The target is the transcriptional regulator MraZ, from Veillonellaceae.

Target sequence: MFMNEYSHTIDTKGRMILPAKFREELGESFILAPGLDSCLCIYPRERWDAMIEKLQKLPFTKKDVRQLRRYLIGKSTEMECDKQGRILIPAHLRTLAKLKKNARIIGTGSTIEIWSSEVLKEQETESQPIDELAESLDMPMDFDF

Starting minibinder sequence: SEAEKIIREMIEEIKKLLKEGKYKEAEIGMYALIKAVEKYTDDEELKHEAYVVALHVLEKISQ

Predicted starting complex, target first:
């Protein structure tokens, strides 16, 4: 079970330390994949393999399964930590997640998410008080929820 | 296009279902979403978003 949130830097080669607690729970190898809302996700290998196997048993056409599987596997990378506990985040995944120098690494229970700290900071600024958001949508400040 | 607007709405509805823990409903939506993107759009970013949503649904139903 992956819990807690950590902050680490990404070096000029795209390497980032994984928290020791997460490394202990992930095992020897794991999968880095695209995540929702411009993040990356880390999946334990056994979980990833079960997900891919399940995909082939779902009621999709053979064409849909082939295309979806090809996309998911093609955008994802099996990896392991180096001796210093770092992962190398491939350039295409750094681009997808808009990763720059600073990352937030968040346990979400069954998986780990990697977010750009810079993107999250921008989202916090854009997540204005509800009264300001209501005004931008031409709504009363005291609208019902 | 109108179809692509509908696909974006489908993506957001599935995300909402995932947050609400309604995984069976999210799974049904995933089937419709994948069929819709394959039929109605060549927009690679939109297909990417749809496929990532499908991955998250798959993760939740593979427990």
């Amino acid at each position: 079970m992956f819990m807690n949130e950590y902050s680490h830097t990404i070096d000029t080669k795209g390497r980032m330390i994984l928290p020791a607690k997460f490394r202990e729970e992930l095992g020897e190898s794991f999968i880095l994949a695209p995540g929702l809302d411009s993040c990356l996700c880390i999946y334990p290998r056994e979980r990833w393999d079960a997900m891919i196997e399940k995909l082939q048993k779902l009621p999709f056409t053979k064409k849909d399964v082939r295309q979806l599987r090809r996309y998911l596997i093609g955008k994802s990378t099996e990896m392991e930590c180096d001796k210093q506990g770092r992962i190398l985040i491939p350039a295409h995944l750094r681009t997808l997640a808009k990763l720059k120098k600073n990352a937030r690494i968040i346990g979400t229970g069954s998986t780990i998410e990697i977010w750009s700290s810079e993107v999250l900071k921008e989202q916090e600024t854009e997540s204005q008080p509800i009264d300001e958001l209501a005004e931008s949508l031409d709504m009363p400040m005291d609208f019902d929820f | 296009s109108e179809a692509e607007k509908i696909i974006r709405e489908m993506i957001e509805e599935i995300k909402k279902l995932l947050k609400e823990g309604k995984y069976k409903e999210a799974e049904i939506g995933m089937y419709a979403l994948i069929k819709a993107v394959e039929k109605y759009t060549d927009d690679e970013e939109l297909k990417h978003e749809a496929y990532v949503v499908a991955l998250h649904v798959l993760e939740k139903i593979s427990q």

Nothing here was measured: every structure and every effect on binding is a computed prediction.

Problem: Do the binder substitutions H48E and Y51N compromise predicted binding relative to the parent, the best design so far?

Solution: Yes, severely, so the parent stays. On binder helix 3, H48 lies against target P34, Y71 and L96 and hydrogen-bonds to Y71, while Y51 covers target L68 and Y71. The variant cannot be placed reliably, perhaps because polar replacements cover this hydrophobic patch poorly.

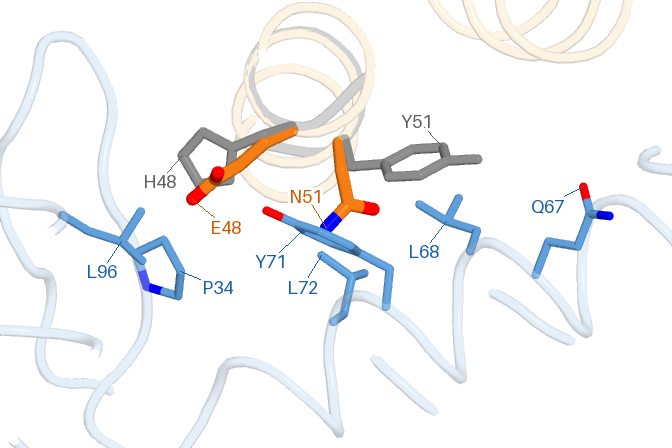
H48E and Y51N overlaid on the parent's pose near target P34, L68, Y71 and L96, with old side chains gray, new ones orange and target residues blue. Only one of the repeated predictions is pictured each time, with dashes for its possible hydrogen bonds; some don't hold up in repeat predictions, and the text doesn't count them.

Problem: Y31E, K35H and L55Y: good idea or bad idea?

Solution: Bad idea; predicted binding drops steeply. Binder Y31, on helix 2, rests on target L58, P59 and F60, while K35 only grazes the target. Binder L55, on helix 3, nestles among target Y43, W48, M51 and L72. The variant has no dependable pose; added charge at 31 or crowding at 55 could be responsible.

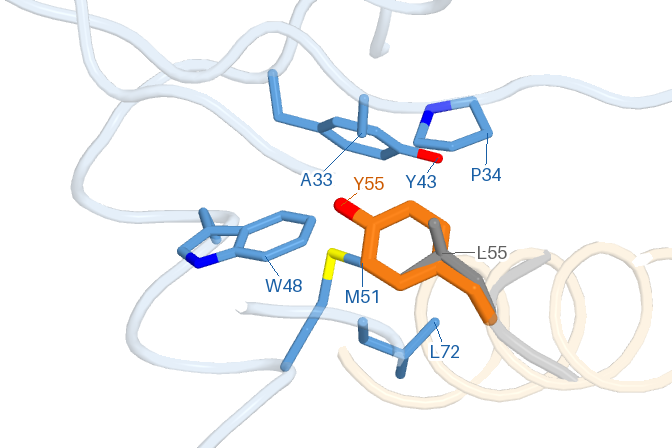
L55Y overlaid on the parent's pose near target Y43, W48, M51 and L72.

Problem: Could you say whether L58R with S62R is favourable?

Solution: No, it is predicted to be very unfavourable. Late in helix 3, binder L58 meets target M51, K54 and L55, and S62 meets M51. No convincing complex emerges, plausibly because the arginines bring positive charge near target R47 and K54 and replace a hydrophobic contact.

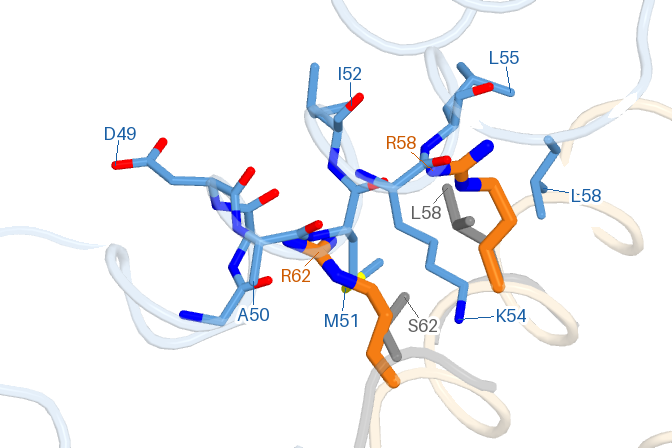
L58R and S62R overlaid on the parent's pose near target R47, M51, K54 and L55.

Problem: Do I28L, K35H and E59D compromise binding?

Solution: No, they are a predicted improvement, and this variant becomes the parent. On helix 2, H35 hydrogen-bonds to target D64, which lysine only brushed, while position 28 stays clear of the target. On helix 3, the shorter D59 gives up target S110, T111 and a backbone hydrogen bond to R47, but keeps the R47 salt bridge and packing on Y43 and M51. Binder Q63 gains a hydrogen bond to R47. The new bonds may help, though no substitution is tested alone.

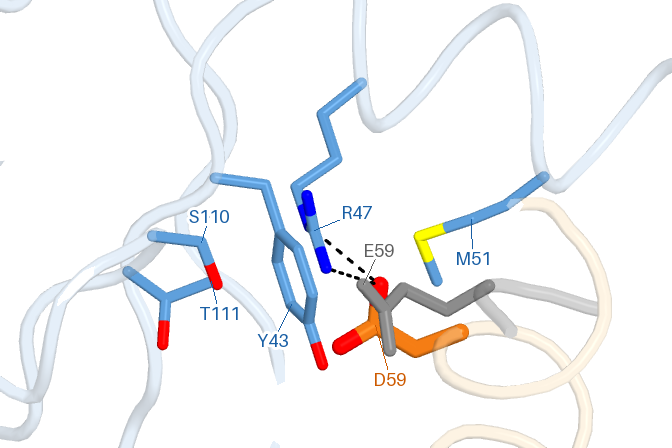
E59D with target Y43, R47, M51, S110 and T111.

Problem: A32V and E38D on helix 2: good idea or bad?

Solution: Bad; modelled binding falls, and the parent stays. Position 32 makes no lasting target contact. Binder E38 lies against target Q67; D38 hydrogen-bonds to it and forms a salt bridge with K63, but sits near the like-charged D64. Binder H35 loses its bond to D64, and I34 leaves target L68. Repulsion may outweigh the new pairing.

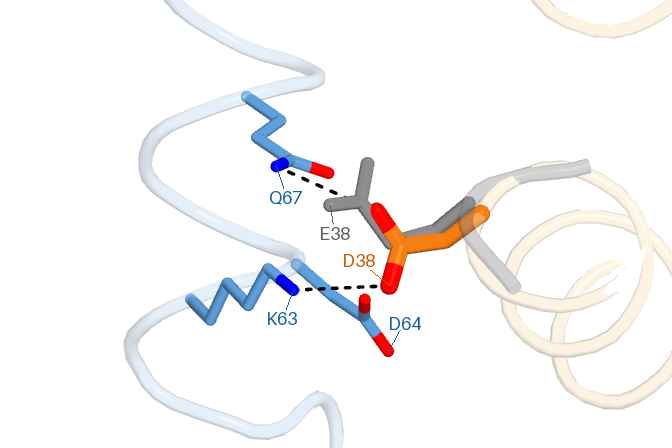
E38D with target K63, D64 and Q67.

Problem: Would you call M30W with Y31F favourable?

Solution: No, the prediction is strongly unfavourable. On helix 2, W30 expands methionine's contact with target F60 to include L55, L58 and L68, while F31 loses target L58. Binder E38 gains a hydrogen bond to target Q67, but H35 loses D64 and A54 loses L68. The bulky tryptophan may push its neighbours out of position.

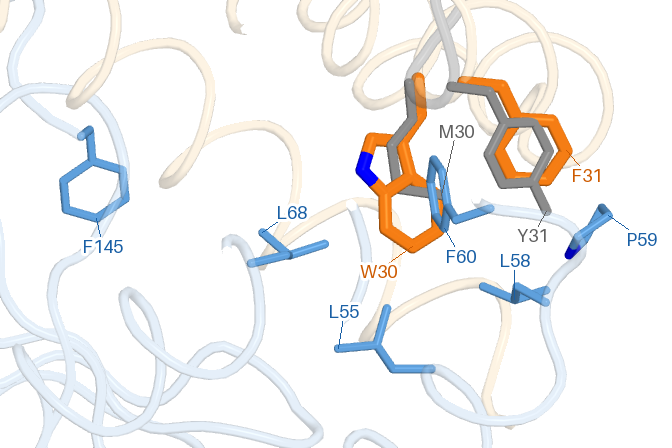
M30W and Y31F with target L55, L58, P59, F60 and L68.

Problem: Do E9N and I61V compromise binding?

Solution: Yes, heavily, according to the prediction. Position 9, on helix 1, has no stable target contact. Near the end of helix 3, V61 trades isoleucine's packing on target L58 for a backbone hydrogen bond to K54. Binder H35 loses its bond to target D64, and Q63 its packing on R47. Valine may be too short to seal this edge.

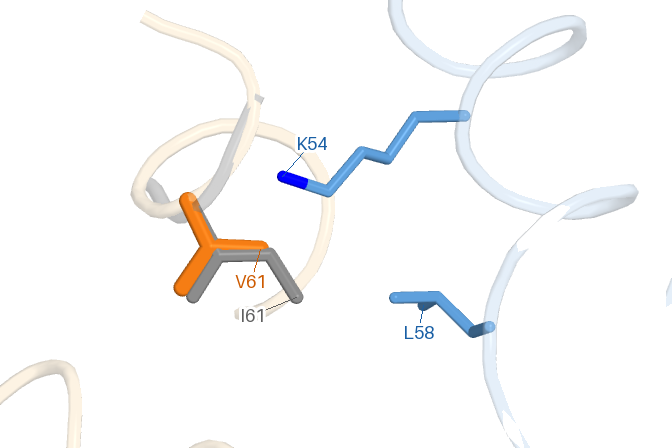
I61V with target K54 and L58.

Problem: H56N and I61L: good idea or bad?

Solution: Bad; expected affinity declines. On helix 3, H56 covers target G35 and L36, but N56 reaches only L36. L61 merely skims target L58, where isoleucine packed. Binder D59 gains a backbone hydrogen bond to target R47, while Q63 loses its bond there and S62 leaves K54. Since leucine matches isoleucine in size, shape may matter at 61.

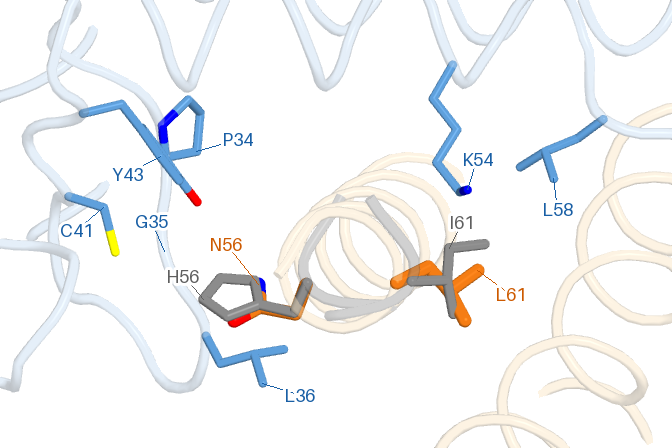
H56N and I61L with target G35, L36, K54 and L58.

Problem: Could you say whether Y31W with H56T is favourable?

Solution: No, it is computed to be far worse. Binder W31 keeps target L58 but leaves P59 and F60 for D64, V65 and L68. Binder M30 and I34 also lose F60, and I34 loses L68. T56, like asparagine, misses target G35. Abandoning the target's F60 loop is a plausible cost.

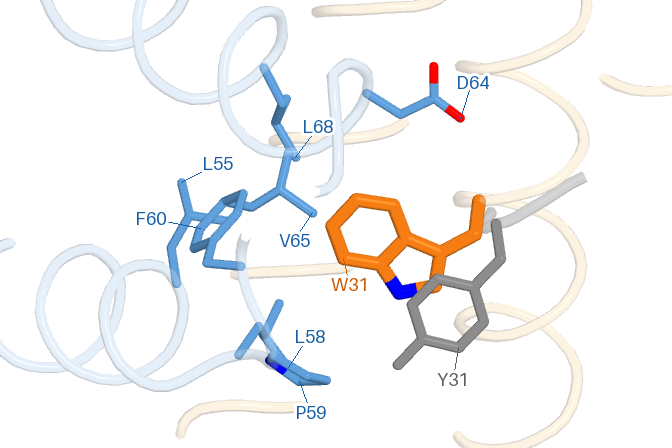
Y31W with target L58, P59, F60, D64, V65 and L68.

Problem: Do E13P and E38Q compromise binding?

Solution: No, predicted binding roughly matches the parent's, and the parent is kept. Proline usually disturbs helices, but position 13, on helix 1, has no persistent target contact. The neutral Q38 rests on target D64 as well as Q67. Binder H35 loses its bond to D64, so that loss need not be damaging.

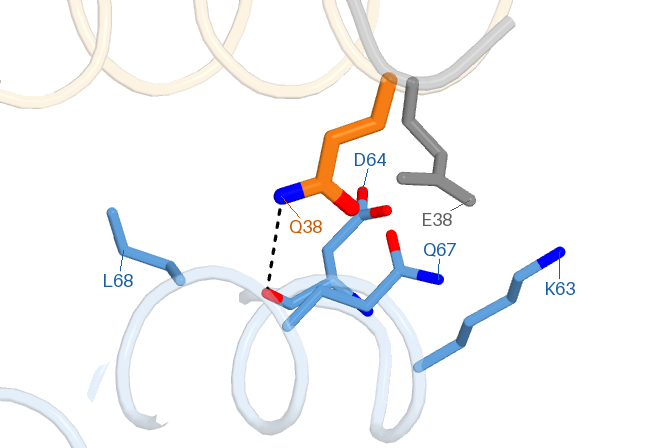
E38Q with target K63, D64, Q67 and L68.

Problem: E38N and V53A: good idea or bad?

Solution: Good idea; predicted affinity rises, and this variant becomes the parent. Where glutamate only leaned on target Q67, N38 hydrogen-bonds to both D64 and Q67. Its short, uncharged amide can donate a hydrogen bond to D64 without repelling it. On helix 3, A53 nearly lets go of valine's partner, target L36, and K15 from binder helix 1 now packs there. Either substitution may contribute.

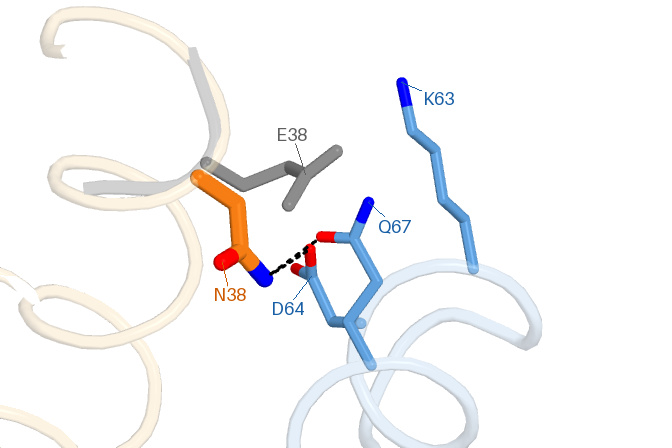
E38N with target K63, D64 and Q67.

Problem: Would you call L18I with N38L favourable?

Solution: No, modelled binding is much weaker. Binder L38 still touches target D64 and Q67, but its side chain cannot hydrogen-bond. On helix 1, I18 loses leucine's faint contact with target L36. The bonds from binder H35 to target D64 and Q63 to R47 also vanish. This site seems to prefer a polar partner.

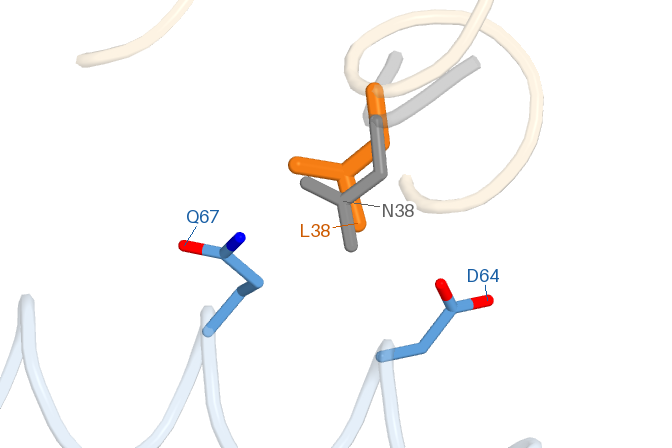
N38L with target D64 and Q67.

Problem: Do H35K, N38G and V52T compromise binding?

Solution: Yes, the predicted loss is large. Binder K35 scarcely reaches target D64 and G38 makes no lasting contact, removing their hydrogen bonds. On helix 3, T52 keeps target P34 and G35 and bonds to Y71, but loses L36. Binder H56 gains a bond to target Y43, while L55 leaves Y43 and I34 leaves L68. The new polar contacts apparently cannot compensate.

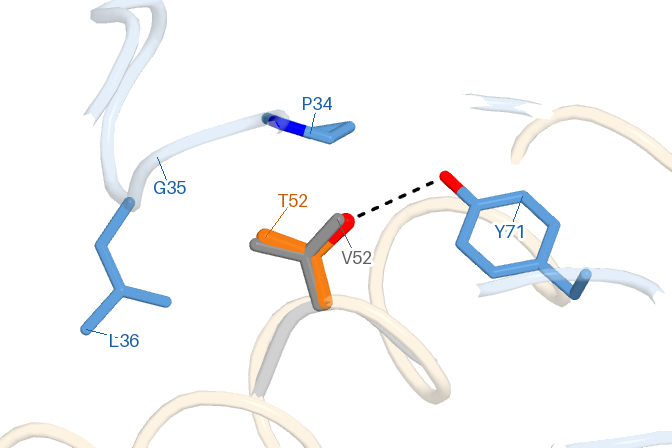
V52T with target P34, G35, L36 and Y71.

Problem: I34V, H48R and A54M: good idea or bad?

Solution: Bad; computed binding falls sharply. Binder R48 keeps only target L96, losing P34 and Y71, hydrogen bond included. On helix 2, V34 no longer reaches target L68, which position 54 on helix 3 touches as either alanine or methionine. Binder H35 loses target D64, and L55 loses Y43. Histidine's compact ring may fit best at 48, though the other substitutions could share the cost.

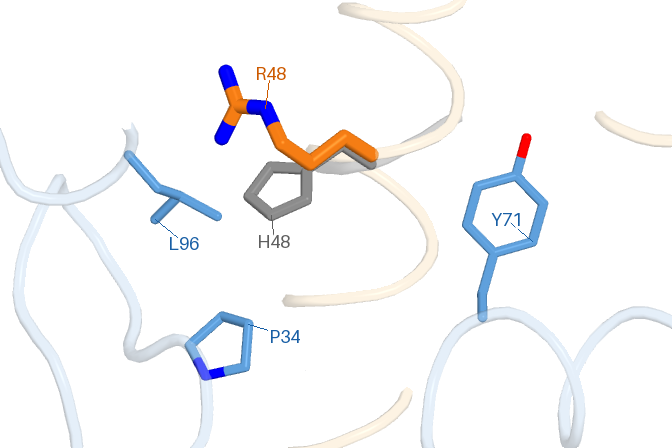
H48R with target P34, Y71 and L96.

Problem: Could you say whether E27K with Y31M is favourable?

Solution: No, it is predicted to be unfavourable. On helix 2, K27 settles against target L58, which glutamate hardly touched. M31 keeps target P59 and F60 but, like phenylalanine, loses L58. Tyrosine may be better shaped to span this loop.

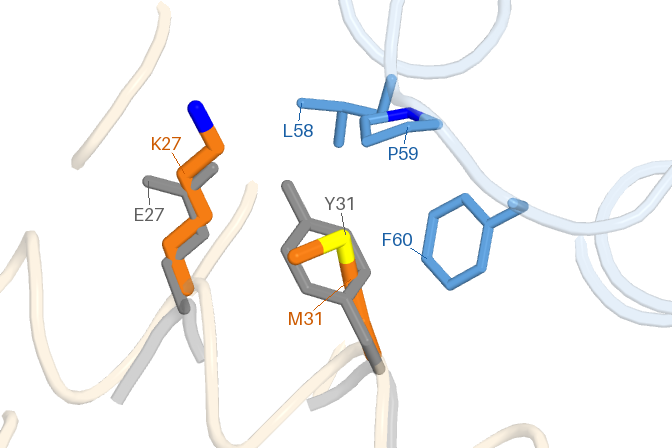
E27K and Y31M with target L58, P59 and F60.

Problem: Do K15R, Y31M and S62F compromise binding?

Solution: Yes, greatly, in the prediction. Binder R15 preserves lysine's packing on target L36 and salt bridge with D37, while M31 again misses target L58. F62 keeps target M51 but leaves K54, and both it and D59 gain backbone hydrogen bonds to R47. Binder L58 loses target M51 and K54, and I61 loses target L58, suggesting that the large ring pries the helix end away.

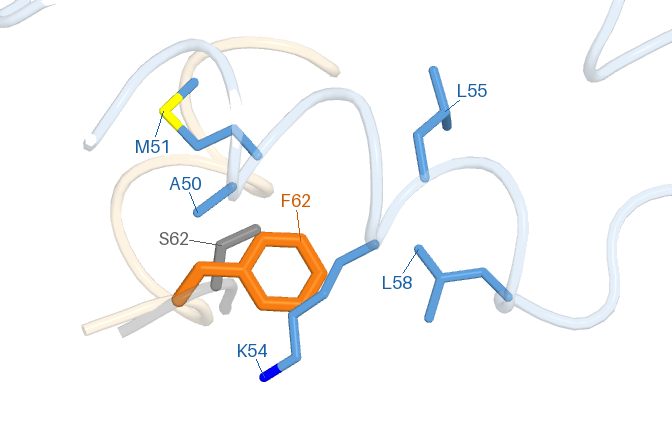
S62F with target A50, M51, K54, L55 and L58.

Problem: H35K and N38D: good idea or bad?

Solution: Bad; expected affinity drops steeply, and the parent stays. Binder K35 only brushes target T61 and D64. D38 exchanges asparagine's hydrogen bonds for a salt bridge with target K63, again placing negative charge beside D64. Binder H56 gains a bond to the backbone of target P34, but A54 leaves L68 and L55 leaves Y43. As before, the salt bridge seems poor compensation.

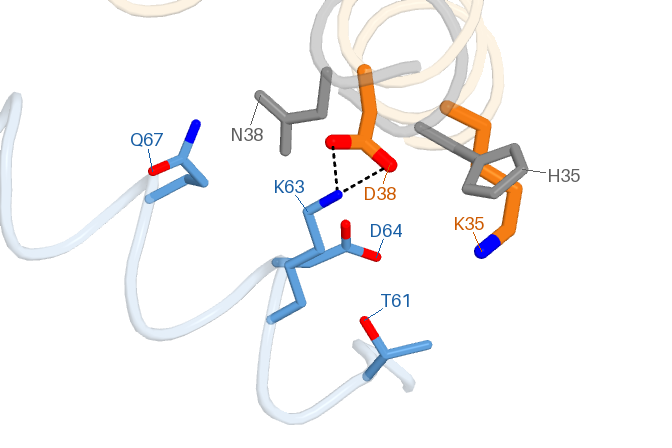
H35K and N38D with target T61, K63, D64 and Q67.

The best design carries I28L, K35H, E38N, V53A and E59D. It has a confidently modelled interface and is predicted to bind far better than the start.

Final sequence: SEAEKIIREMIEEIKKLLKEGKYKEAELGMYALIHAVNKYTDDEELKHEAYVAALHVLDKISQ

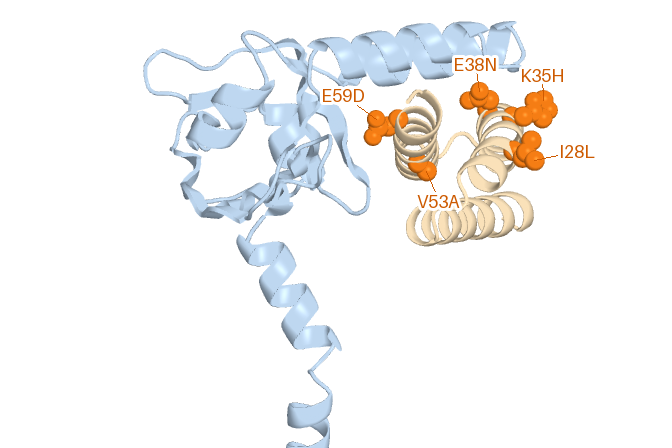
The final complex, with the target pale blue, the binder pale orange and side chains that differ from the start as orange spheres.

Because the substitutions come in groups, preferences at single positions are inferences. On binder helix 3, the predictions favor rings at H48 and Y51 against target Y71, V52 and H56 over target G35 and L36, and leucines at 55 and 58 around target M51. They also favor I61 against target L58 and a small residue at 62. On helix 2, they favor M30, Y31 and I34 around target F60.

Around this largely hydrophobic core, the predictions favor hydrogen bonding from binder H35 and N38 to target D64, with N38 also engaging Q67. They keep a positive side chain at 15 for target D37 and an acidic one at 59 for target R47. They disfavor new charges in the core, added bulk at 30, 31, 55 or 62, and aspartate, leucine or glycine at 38.